Scientist: The target is a DUF3795 domain-containing protein from the TACK group, with this sequence: MSPDLKRYVGYCGLFCPSCDWRNGIIRSAAKELISILERNDELKYIAETTEAFNYEELMKALDWLATKPRCNGGSCRAGDGWSDCPVRKCCKEVGVDFCYECPKFPCEMFSTHPLFGERFISIQKEIKELGLEEWVKRQEELF

The starting design is a 64-residue minibinder: LEELKRRFRELKRRFRGFPADHENYDEAKRIVRIIDFIFNHQPMTDFNRRFVSRLLRRLERLLQ

Where does it sit?

Colleague: Its second and third helices and their connecting loop cover a site with nonpolar residues, including target F15, P17, I25 and F143, and charged ones, including target D20, R22, E32 and E140. Every structure here, and every gain, loss or tie, is a computed estimate rather than a measurement.

Scientist: Binder P43, in the loop, only grazes target R7. With P43E, would the complex be more or less stable?

Colleague: Less stable, by prediction. The glutamate forms a salt bridge with target R7, but contacts elsewhere with target G73 and F143 are lost. Proline's rigidity may help position the loop.

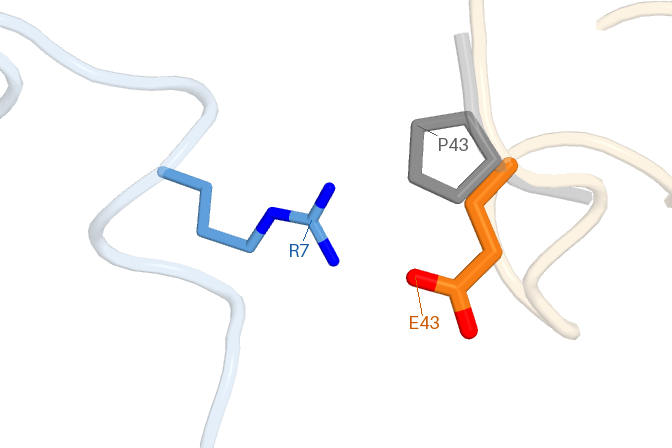
P43E beside target R7, with the old side chain gray, the new one orange and target residues blue. Throughout, dashed lines are the polar contacts of just the one model drawn; the description keeps to bonds found in a majority of the models.

Scientist: Quick check on I34T, R54Y, L55I and R61A. In helix 2, I34 rests against target N23 and I25. In helix 3, R54 meets target E140, E141 and F143, while L55 and, faintly, R61 touch that phenylalanine. Gain, loss, or wash?

Colleague: A predicted loss. This mutant can't be placed reliably, so contacts offer no explanation.

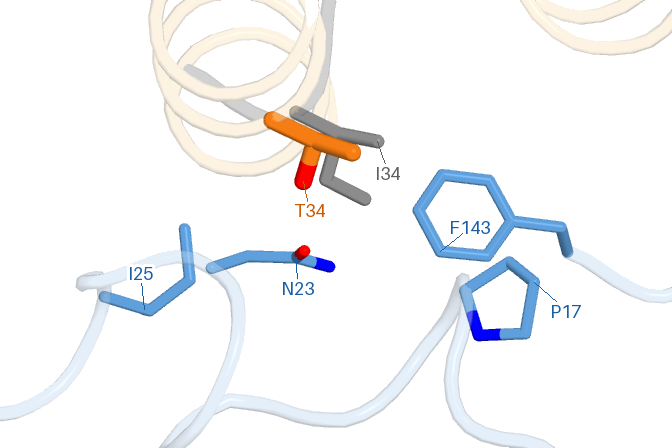
I34T with target P17, N23, I25 and F143.

Scientist: What's the verdict on Q42Y, F47H, N48Y and R50K? Loop residue Q42 hydrogen-bonds to target G73's backbone. In helix 3, F47 sits among target Y8, F15, P17, V136 and E140, N48 brushes target Y8, and R50 pairs with target E140.

Colleague: Unfavorable: much weaker predicted binding, with no dependable structure. Polar histidine may suit F47's largely nonpolar surroundings poorly, though any of the mutations could contribute.

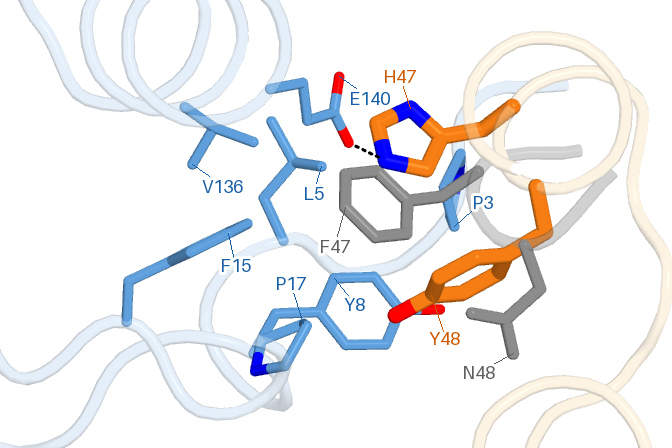
F47H and N48Y with target Y8, F15, P17 and V136.

Scientist: Would Q42E alone, replacing the glutamine bonded to target G73, make the complex more or less stable?

Colleague: More stable in the model, so this becomes the parent sequence. E42 forms salt bridges with target R7 and R22, and binder P43 settles against that R7. The charge pairing probably outweighs lost contacts with target E32 and F15.

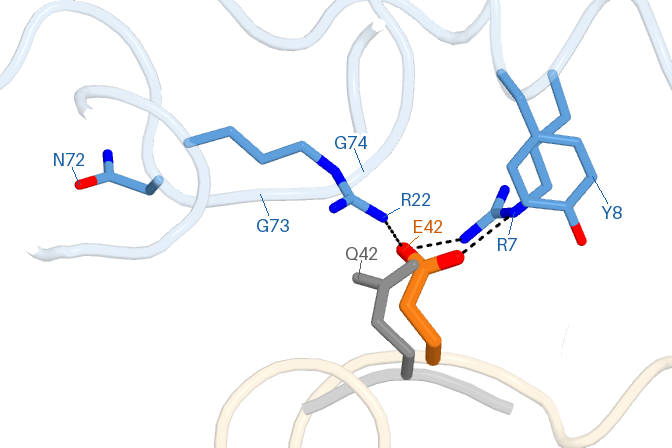
Q42E with target R7, R22 and G73.

Scientist: Now R33T, I34L, P43Y and N48M. R33 touches target I25 and S28, and the others touch target N23, R7 and Y8, respectively. Gain, loss, or wash?

Colleague: A large predicted loss. The binder's placement is uncertain, and no single mutation can be blamed.

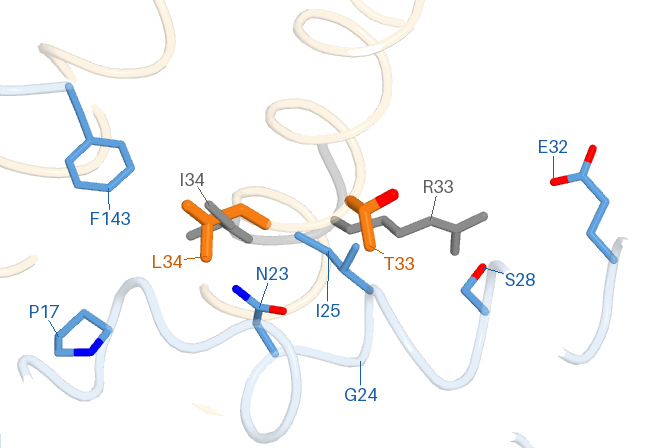
R33T and I34L with target N23, I25 and S28.

Scientist: What's the verdict on R30F, R33K, H41D and R50M? R30 bonds to target S18's backbone and pairs with target D20, R33 lies against target I25 and S28, H41 has no lasting contact, and R50 pairs with target E140.

Colleague: Strongly unfavorable, as computed, with no trustworthy pose. Taking the positive partners from target D20 and E140 is one plausible cause.

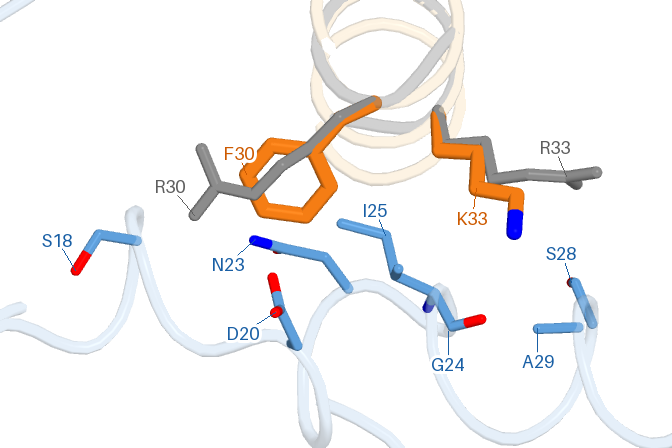
R30F and R33K, overlaid on the parent's pose, with target S18, D20 and I25.

Scientist: Take K5R, A20P, T45D and F51W. Binder K5 and A20 make no steady contact, loop residue T45 hydrogen-bonds to target Y8, and F51 in helix 3 touches target P17, E140 and F143. More or less stable?

Colleague: Predicted to be more stable, and all four join the parent sequence. W51 keeps those contacts and adds target F15. D45 keeps the hydrogen bond and leans on target Y8, which now also bonds to binder N48. The larger ring may fill the nonpolar patch better, but its contribution isn't isolated.

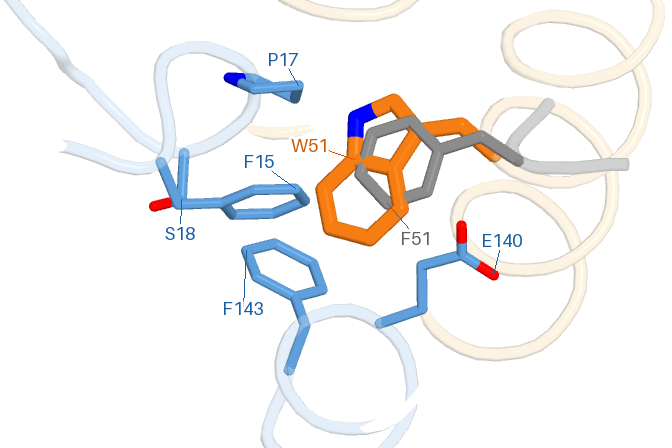
F51W with target F15, P17, E140 and F143.

Scientist: Quick check on N48H, replacing the asparagine that touches and hydrogen-bonds to target Y8: gain, loss, or wash?

Colleague: A large computed loss. Histidine still touches the tyrosine, but the hydrogen bond disappears, suggesting that asparagine's size and bonding geometry matter here.

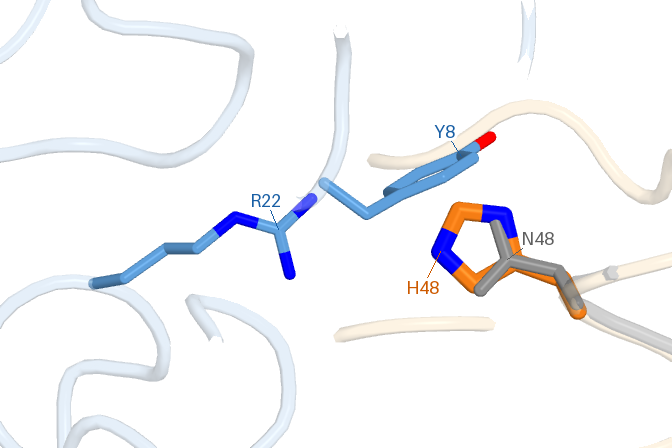
N48H with target Y8 and R22.

Scientist: And the verdict on K29N, I34L, D45R and R58M? K29 pairs with target E32, I34 touches target N23 and I25, D45 bonds to target Y8, and R58 to target F143's backbone.

Colleague: Unfavorable: far weaker binding is expected. No clear pose emerges, so blaming the lost salt bridge or the reversed loop charge would be a guess.

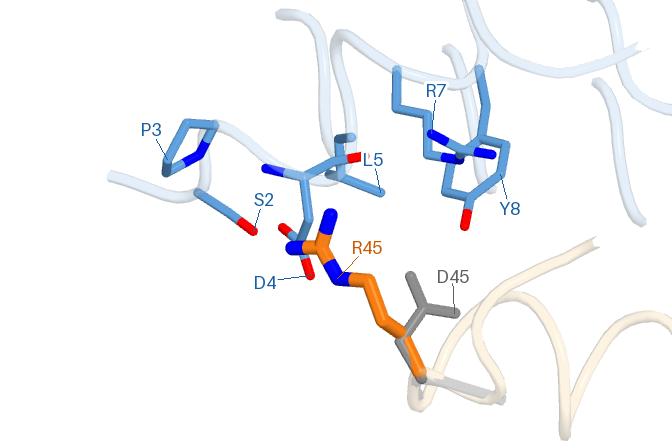
D45R, overlaid on the parent's pose, with target P3, R7 and Y8.

Scientist: Suppose K29W, F37Y, R50N and W51T go in. K29 and R50 pair with target E32 and E140, F37 in helix 2 touches target N23 and G73, and W51 covers the patch around target P17. More or less stable?

Colleague: Less stable, as modelled. W29 rests on target I25 and A29, and Y37 bonds to target G74's backbone, but N50 and T51 hardly reach the target. The additions apparently can't repay the lost salt bridges and aromatic packing.

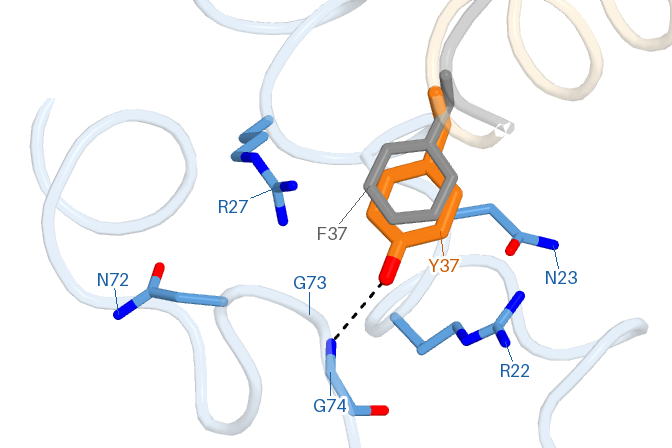
F37Y with target R22, N23, G73 and G74.

Scientist: F47R and R58S replace the ring nestled among target Y8, F15, P17 and V136, and the arginine holding target F143. Gain, loss, or wash?

Colleague: A large predicted loss, with the pose unresolved. Putting a charge among nonpolar residues is probably costly, though R58S may contribute.

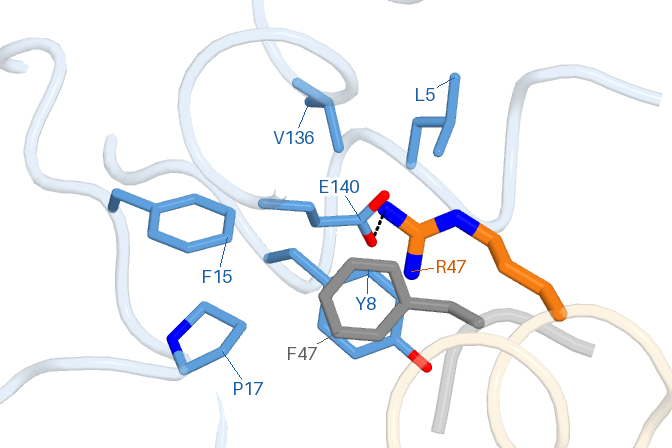
F47R with target Y8, F15, P17 and V136.

Scientist: R33 lies on target I25 and, in this parent, forms a salt bridge with target E32. What's the verdict on R33L?

Colleague: Indifferent: no real predicted change, so the parent sequence keeps arginine. Leucine still touches target I25, suggesting that this salt bridge adds little.

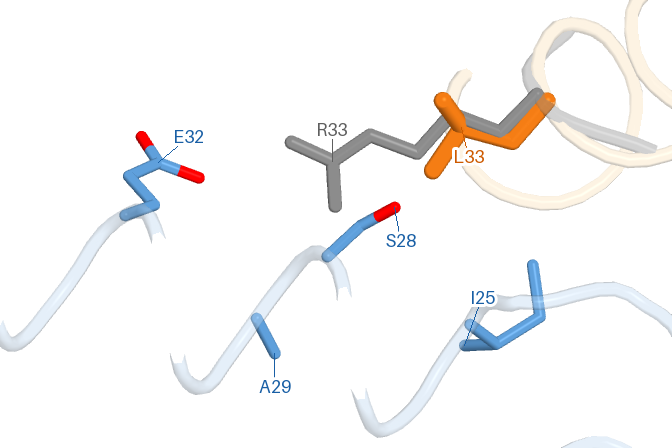
R33L with target I25, S28 and E32.

Scientist: D26F and I34M are both in helix 2. D26 has no regular partner, and I34 touches target N23 and I25. Is the complex more or less stable?

Colleague: More stable, by prediction, and both enter the parent sequence. M34 keeps target N23 and trades target I25 for F143, while binder R30 regains a backbone bond to target S18. Flexible methionine may reach the ring more easily. F26 makes no steady contact, but an indirect effect remains possible.

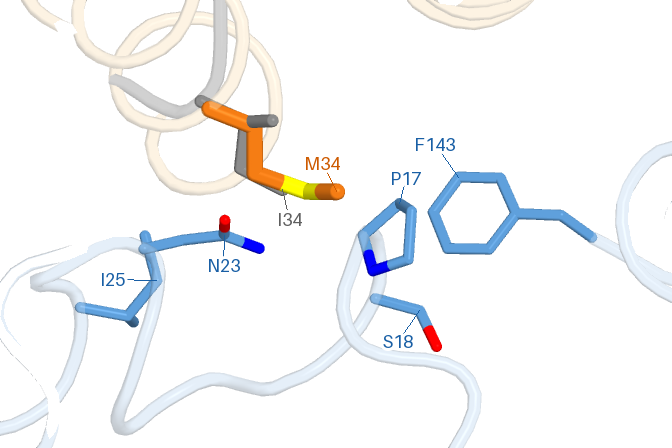
I34M with target N23, I25 and F143.

Scientist: Quick check on F47I, where the ring now touches target P3, Y8, F15, P17, V136 and E140: gain, loss, or wash?

Colleague: A computed loss. Isoleucine touches target P3, L5 and Y8 but gives up the rest. Being nonpolar seems insufficient without the ring's reach.

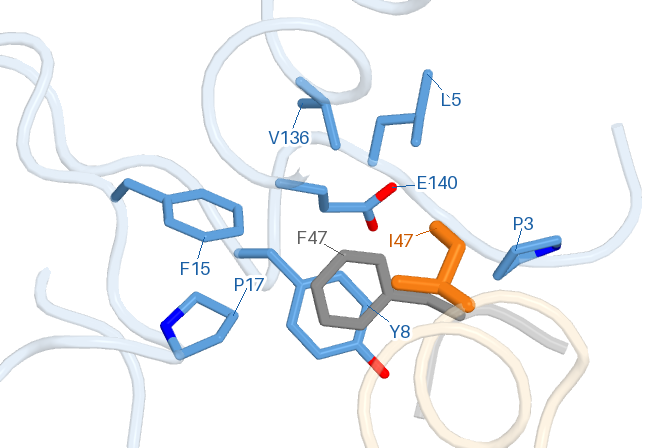
F47I with target P3, L5, Y8, F15 and P17.

Scientist: What's the verdict on R33H, E42F, N48V and L55F? R33 touches target I25, E42 pairs with target R7 and R22, N48 bonds to target Y8, and L55 meets target F143.

Colleague: Unfavorable: much weaker predicted binding, without a reliable arrangement. Phenylalanine and valine can't make the polar bonds of E42 and N48, which may explain part of it.

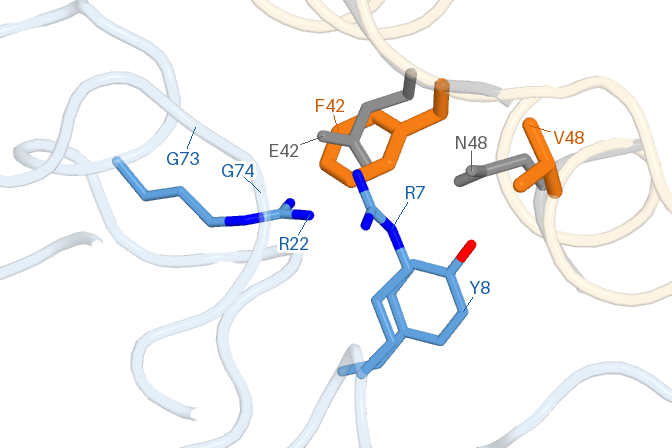
E42F and N48V, overlaid on the parent's pose, with target R7, Y8 and R22.

Scientist: If E42K replaced the glutamate paired with target R7 and R22, would the complex be more or less stable?

Colleague: Far less stable in the model. Lysine bonds to target G73's backbone, but loses the salt bridges and puts positive charge beside target R22. Neighboring loop contacts go too. Attraction has probably become repulsion.

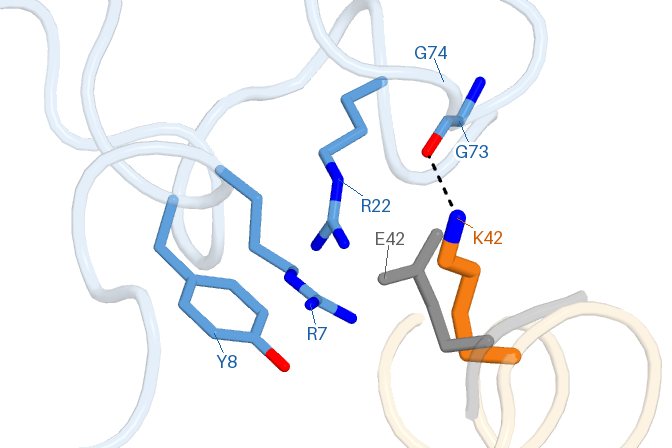
E42K with target R7, R22 and G73.

Scientist: Which design comes out best?

Colleague: The one carrying K5R, A20P, D26F, I34M, Q42E, T45D and F51W. It is predicted to be far better than the start, with a confidently modelled interface: LEELRRRFRELKRRFRGFPPDHENYFEAKRIVRMIDFIFNHEPMDDFNRRWVSRLLRRLERLLQ

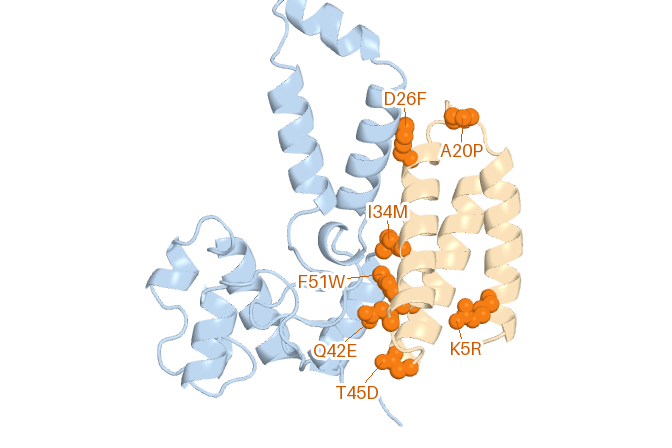
The final complex, with the target pale blue, the binder pale orange and side chains that differ from the start as orange spheres.

Scientist: So what does this target want from a binder?

Colleague: The clearest predictions, from single mutations, favor glutamate at binder position 42 facing target R7 and R22, proline at 43, phenylalanine at 47 among target Y8, F15, P17 and V136, and asparagine at 48 bonding to that tyrosine.

Grouped mutations less directly favor aspartate at 45, a large aromatic at 51 and methionine at 34. Binder K29, R30 and R50 supply positive partners for target E32, D20 and E140, while binder I31, L55 and R58 gather around target F143. Position 33 tolerates leucine.

The predictions argue against positive charge at 42, a charged or smaller side chain at 47, and losing the hydrogen bond at 48. More tentatively, they discourage shrinking 51 or removing those positive partners.